# Mutations at the interface between a minibinder and a DUF732 protein

The starting design was a 90-residue helical minibinder that lay across the strands of its target, a DUF732 domain-containing protein from Amycolatopsis. Nothing was tested in the laboratory; all structures and effects on binding were model predictions.

Target sequence: MNRTIARATGAAVVLAGLMTLAPSVASAEETRAFLGTTVEKTSASAKRTALQQAYDHASAYGYTQDQCVIIHLYSVKISFVMYRGEAGIHCTK

Starting design: DEEDEDDKEIEFFIKKYSFKTFLEIFKQFVEQGGLDPKVVFLRFLRVKRKLAGKKVSPKLMKKYEKLAEKVIKAKGSGDFEEELKELLSQ

The binder's first helix set Glu2 and Asp6 against target Lys47. Its Ile10, Phe12 and Phe13, with Tyr17 in the next loop, covered a patch formed by target Val69, Ile71 and His90. From the second helix, Ile25 met target His90, and Phe29 rested among target Ala33, Leu35, Ile71 and Gly88. The following loop and third helix lay along target His72, Leu73 and Tyr74. Below, residues belong to the binder unless assigned to the target.

1. Glycine in place of binder Leu35 was predicted to weaken binding and was dropped. This loop leucine had touched target Leu35, His72 and Glu86, whereas the mutant could not be placed reliably. Glycine probably both removed packing surface and loosened the loop.

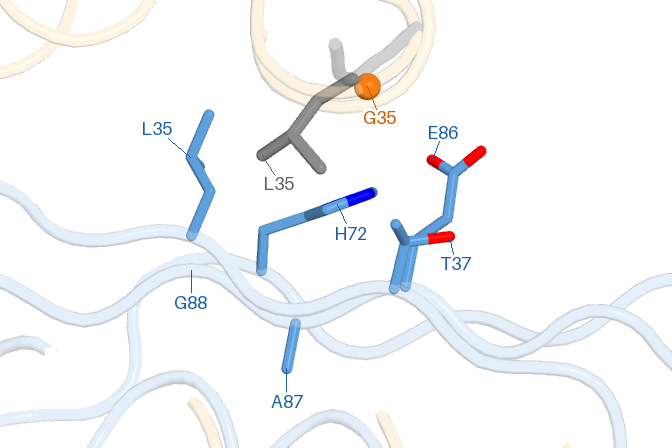
Glycine (orange) in place of binder Leu35 (gray), with target residues including Leu35, His72 and Glu86 (blue). Dashes in these pictures mark polar contacts in a single prediction; the description keeps to bonds found in a majority of the models.

2. Tryptophan in place of Phe13 was disfavored by the calculation and set aside. Phenylalanine had lain against target Val69 and Ile71, and no dependable complex emerged with tryptophan. The double ring may have been too large for this hydrophobic patch.

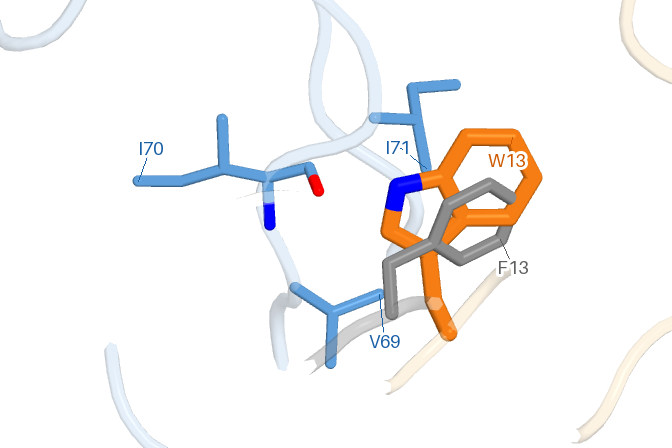
Tryptophan in place of Phe13, beside target Val69, Ile70 and Ile71.

3. Tyrosine in place of Gly33 was predicted to weaken binding and was not kept. The glycine had only grazed target Leu35, and the mutant's position on the target was uncertain. The loop may have needed a backbone conformation that glycine adopts more easily.

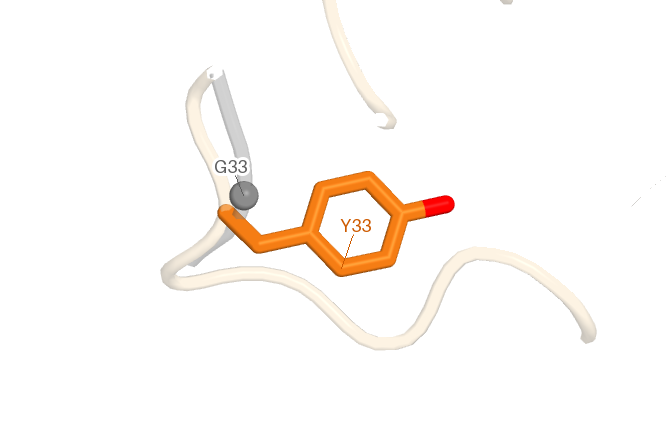
Tyrosine in place of Gly33, with no target residue near enough to draw.

4. Methionine in place of Ile25, together with arginine in place of Val39, left predicted binding about the same. Methionine kept the contact with target His90 and added target Ala33 and Ile71. Arginine stayed against target His72 and Tyr74, adding a hydrogen bond to the latter and a salt bridge to target Glu86. Elsewhere, Phe13 reached target His90 and Phe22 reached target Ile71, while Tyr17 lost its hydrogen bond to target His90. The added contacts brought no net benefit, and the starting design stood.

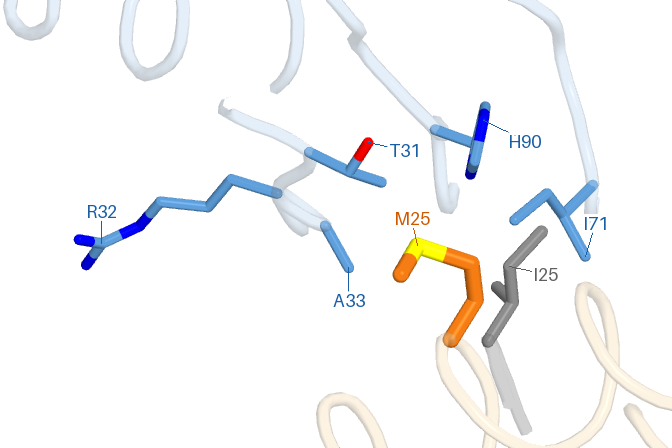
Methionine in place of Ile25, near target Ala33, Ile71 and His90.

5. Alanine in place of Ile25 was predicted to strengthen binding greatly, giving the best design so far. Where isoleucine had pressed on target His90, alanine only brushed it and target Ala33 and Ile71. The contacts of Phe13, Phe22 and Tyr17 changed as in the previous design, so those changes alone could not explain the gain. However, Thr21 now also met target His90, suggesting that a small side chain let the second helix settle more closely.

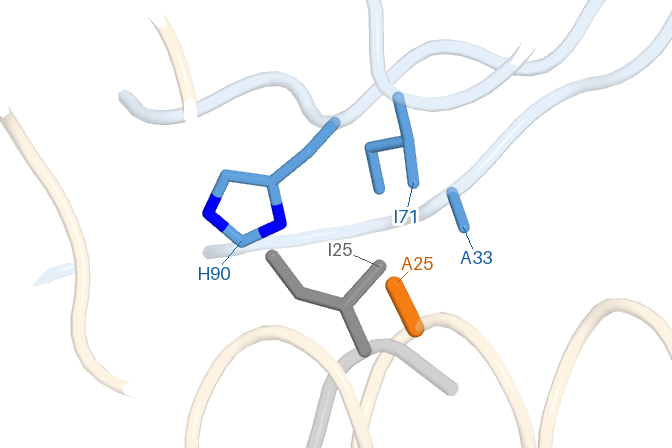
Alanine in place of Ile25, facing target Ala33, Ile71 and His90.

6. Leucine in place of Phe29 was disfavored by the calculation relative to the Ala25 design, which was retained. Leucine kept the ring's partners and added target Phe34, while Gln32 gained a hydrogen bond to the backbone of target Leu35. These contacts did not explain the decline.

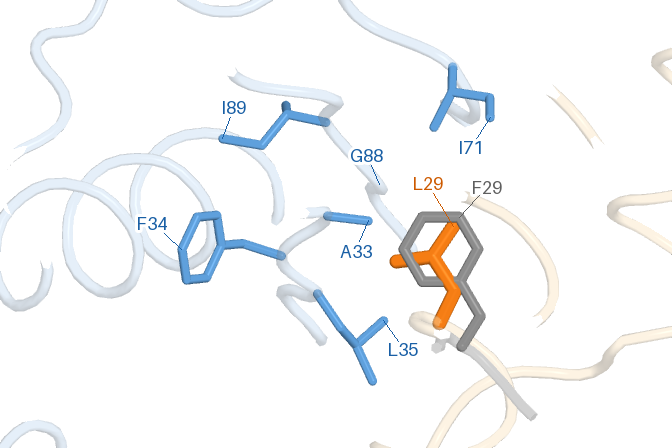
Leucine in place of Phe29, among target Ala33, Phe34, Leu35, Ile71 and Gly88.

7. Isoleucine in place of Phe12 was predicted to strengthen binding, and it joined Ala25 in the best design so far. Both side chains leaned on target Val69 from the first helix. The compact, branched residue may have fitted that valine better, although the contacts showed no difference.

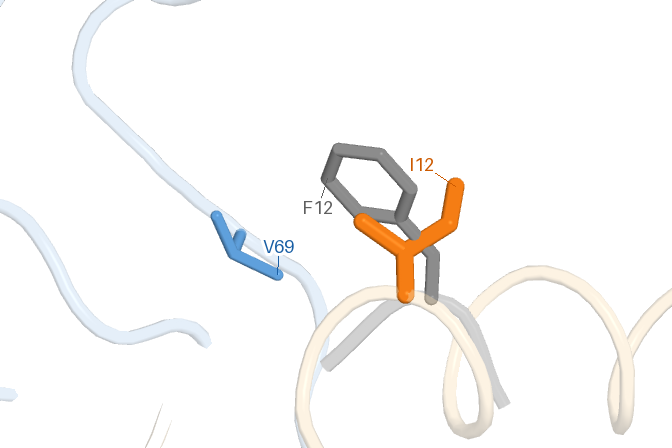
Isoleucine in place of Phe12, beside target Val69.

8. Leucine in place of Phe29, with aspartate in place of Glu69, was predicted to weaken binding, and the pair was discarded. Leucine gained target Phe34 but lost target Ile71, and binder Leu35 parted from target Glu86. New hydrogen bonds from Glu2 to target Ser43 and from Gln32 to the backbone of target Leu35 apparently did not compensate. Position 69, in the fourth helix, made no lasting target contact in either form.

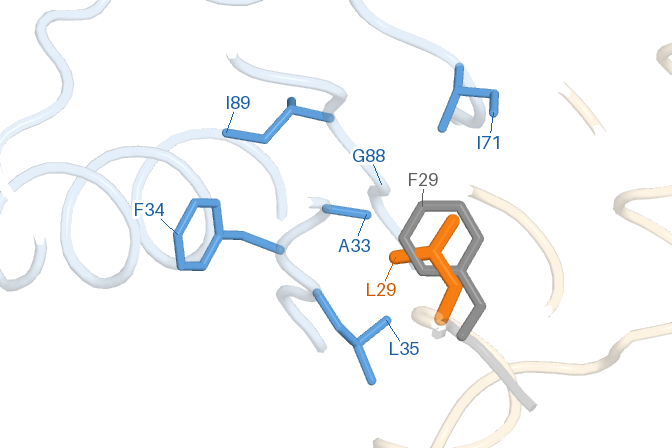
Leucine in place of Phe29, near target Ala33, Phe34, Leu35 and Ile71.

9. Tyrosine in place of Arg43 was strongly disfavored by the calculation and rejected. Arginine had hydrogen-bonded to the backbone of target Leu73, and with tyrosine no trustworthy arrangement was found. A rigid ring probably could not reproduce the reach and hydrogen bonding of arginine.

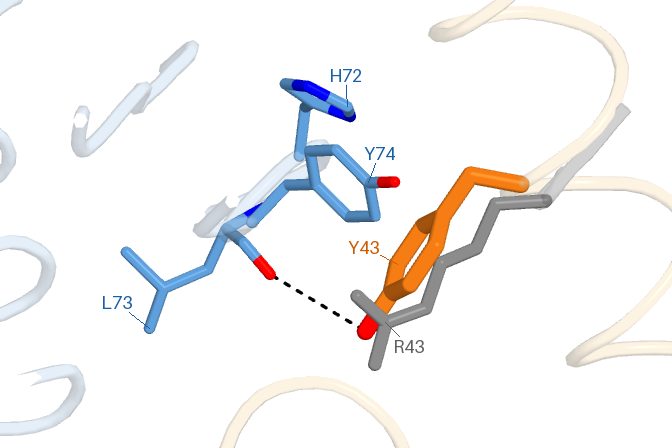
Tyrosine in place of Arg43, alongside target His72, Leu73 and Tyr74.

10. Serine in place of Val39 was predicted to weaken binding greatly, so valine stayed. It had nestled against target His72 and Tyr74, whereas serine merely skimmed the histidine. Although Glu2 gained a hydrogen bond to target Ser43, the small polar serine probably left both rings poorly covered.

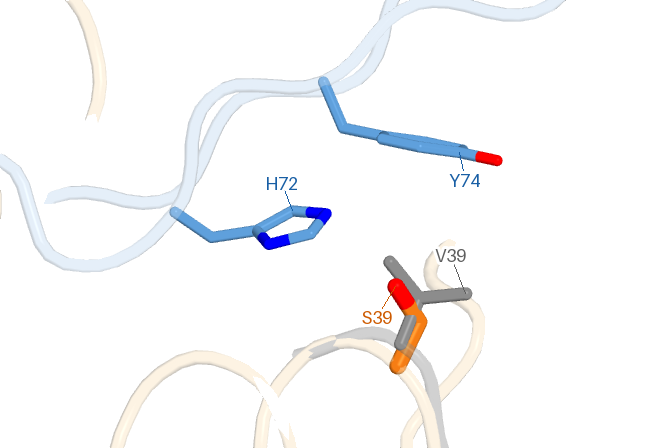
Serine in place of Val39, with target His72 and Tyr74.

11. Leucine in place of Ile10 made little difference to predicted binding and was not adopted. In the best design so far, isoleucine only lightly touched target Ile70 and Ile71. Leucine sat more firmly on the latter, and Glu2 bonded to target Ser43, but either hydrophobic isomer seemed adequate.

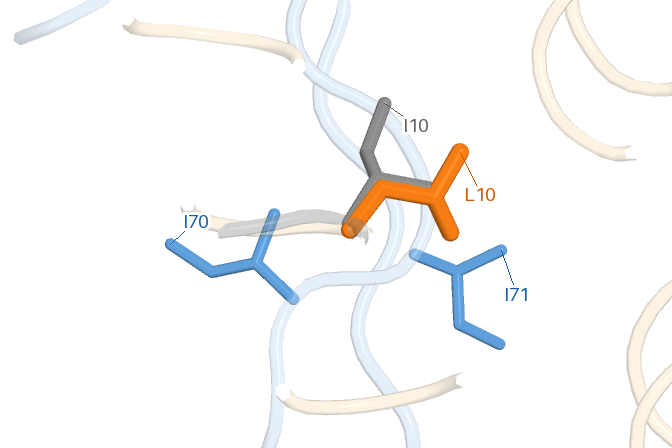
Leucine in place of Ile10, beside target Ile70 and Ile71.

12. Glutamate in place of Lys20 was neither favored nor disfavored by the calculation, and lysine remained. Neither residue engaged the target steadily from this second-helix position, which probably explained why reversing the charge mattered so little.

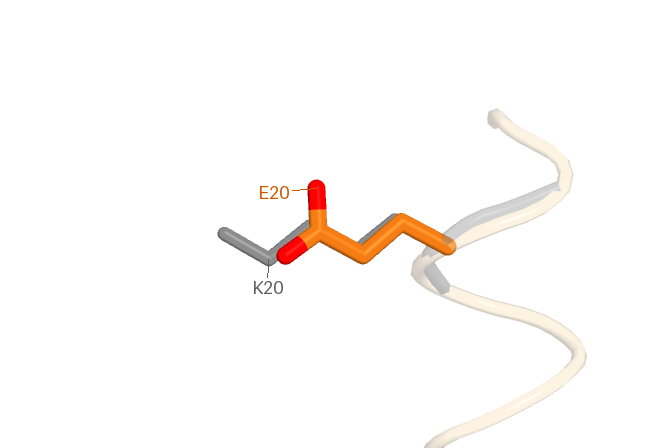
Glutamate in place of Lys20, with no target residue close enough to show.

13. Leucine in place of Phe29, combined with methionine in place of Val40, was predicted to strengthen binding, and both entered the best design so far. Leucine again exchanged target Ile71 for target Phe34. Methionine kept valine's contact with target His72 and extended from the third helix to target Ile71. The Glu2 and Gln32 hydrogen bonds seen in design 8 reappeared, while binder Leu35 left target His72. Since Leu29 had been disfavored without it, methionine plausibly supplied the gain by covering target Ile71, but it was never tried alone.

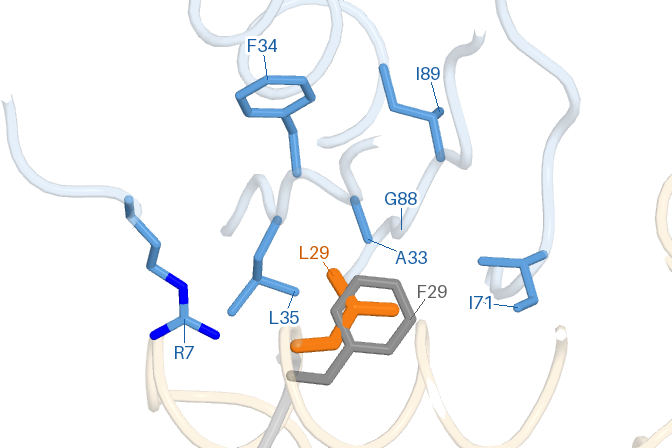
Leucine in place of Phe29, with target Ala33, Phe34, Leu35, Ile71 and Gly88.

14. Methionine in place of Glu2 left predicted binding essentially unchanged and was not carried forward. Glutamate's hydrogen bond to target Ser43 and salt bridge to target Lys47 disappeared, and methionine found no stable partner. Meanwhile, Glu9 met target Leu73 and Ile10 met target Ile70. Either the polar contacts at the helix tip contributed little, or the new packing offset their loss.

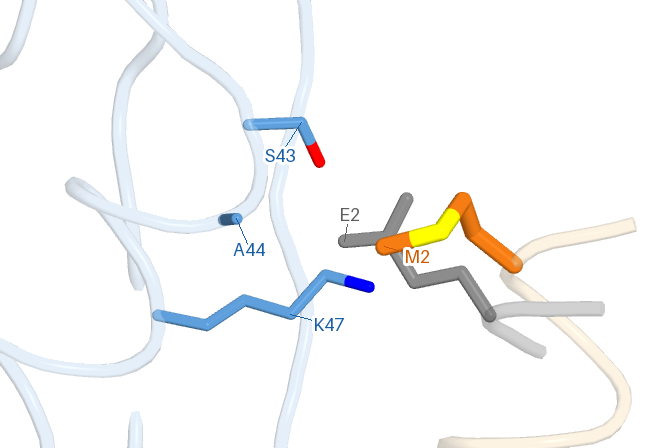
Methionine in place of Glu2, near target Ser43, Ala44 and Lys47.

15. Isoleucine in place of Gln32 was roughly neutral in the calculation, so glutamine was kept. Isoleucine preserved the contact with target Leu35 but could not hydrogen-bond to the backbone of target Ala33 and Leu35. Those bonds may have offered little advantage over bonds to water.

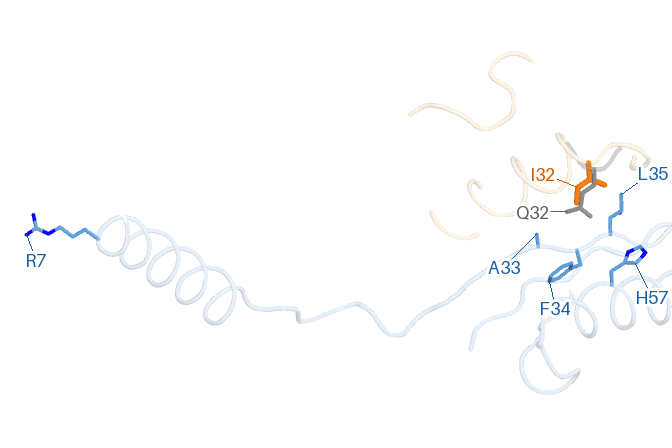
Isoleucine in place of Gln32, beside target Ala33, Phe34 and Leu35.

16. Lysine in place of Phe22, with proline in place of binder Leu35, was predicted to weaken binding greatly, and both were dropped. Lysine lost the ring's contact with target Ile71, which Phe26 and Leu29 now touched. Proline met target His72 and Glu86 instead of target Leu35. Glu9 gained a hydrogen bond to the backbone of target Ile70, but Glu2 lost its bonds to target Ser43 and Lys47, and Asp6 its packing against that lysine. A charge near the hydrophobic patch, a constrained loop, or both could have been responsible.

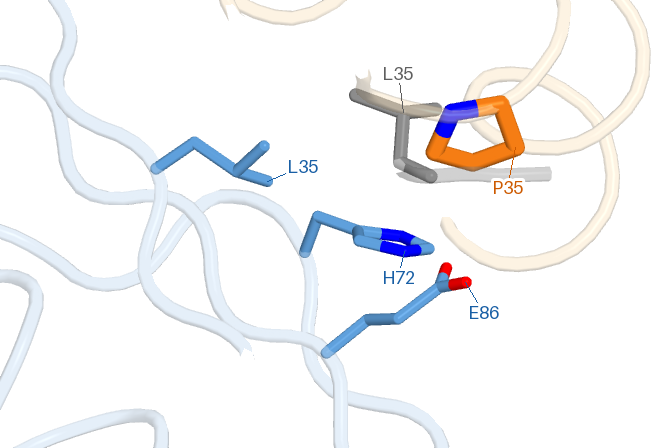
Proline in place of binder Leu35, with target Leu35, His72 and Glu86.

17. Tyrosine in place of Phe22 had no clear effect on predicted binding and was not retained. Both rings rested on target Ile71, suggesting that the added hydroxyl was tolerated without contributing.

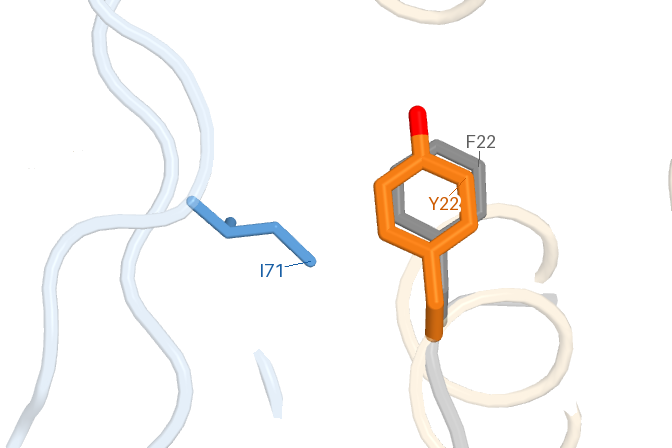
Tyrosine in place of Phe22, beside target Ile71.

18. Asparagine in place of Gln32 left predicted binding much as before and was not adopted. The shorter amide lost glutamine's contacts with target Ala33 and Leu35, while binder Leu35 regained target His72. As with isoleucine, the hydrogen bonds from this position appeared dispensable.

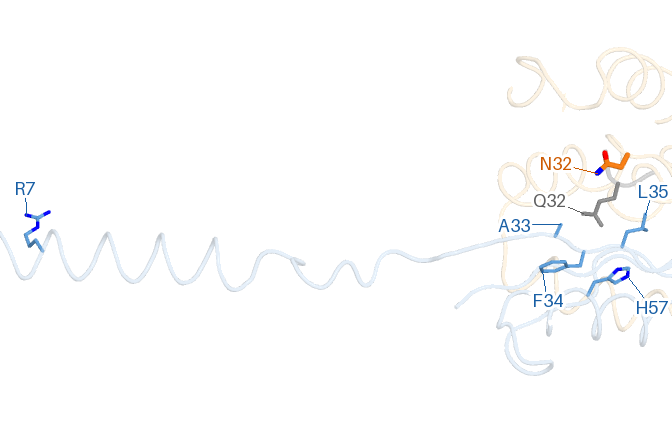
Asparagine in place of Gln32, near target Ala33, Phe34 and Leu35.

Design 13 was the best overall and was predicted to bind far more strongly than the start, with a confidently modelled interface. It carried isoleucine in place of Phe12, alanine in place of Ile25, leucine in place of Phe29 and methionine in place of Val40.

Final design: DEEDEDDKEIEIFIKKYSFKTFLEAFKQLVEQGGLDPKVMFLRFLRVKRKLAGKKVSPKLMKKYEKLAEKVIKAKGSGDFEEELKELLSQ

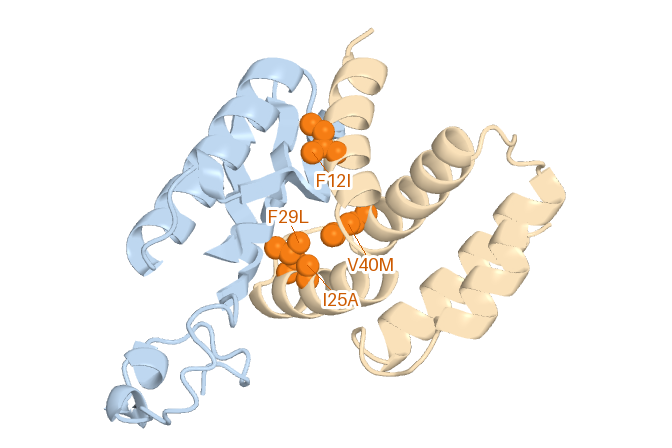
The final complex, with the target pale blue, the binder pale orange and the mutated side chains as orange spheres.

The predictions favored well-fitted hydrophobic cover over target Val69, Ile71 and His90: isoleucine at binder position 12, phenylalanine at 13, an aromatic ring at 22 and, especially, a small alanine at 25. Leucine at 29 was favored only alongside methionine at 40. Along target His72 to Tyr74, they favored a side chain at 39 large enough to pack, and arginine at 43 to bond with the target backbone. Positions 2, 10, 20 and 32 tolerated the mutations tried. The calculation argued against tryptophan at 13, tyrosine at 33 or 43, glycine at 35, serine at 39, and lysine at 22 combined with proline at 35.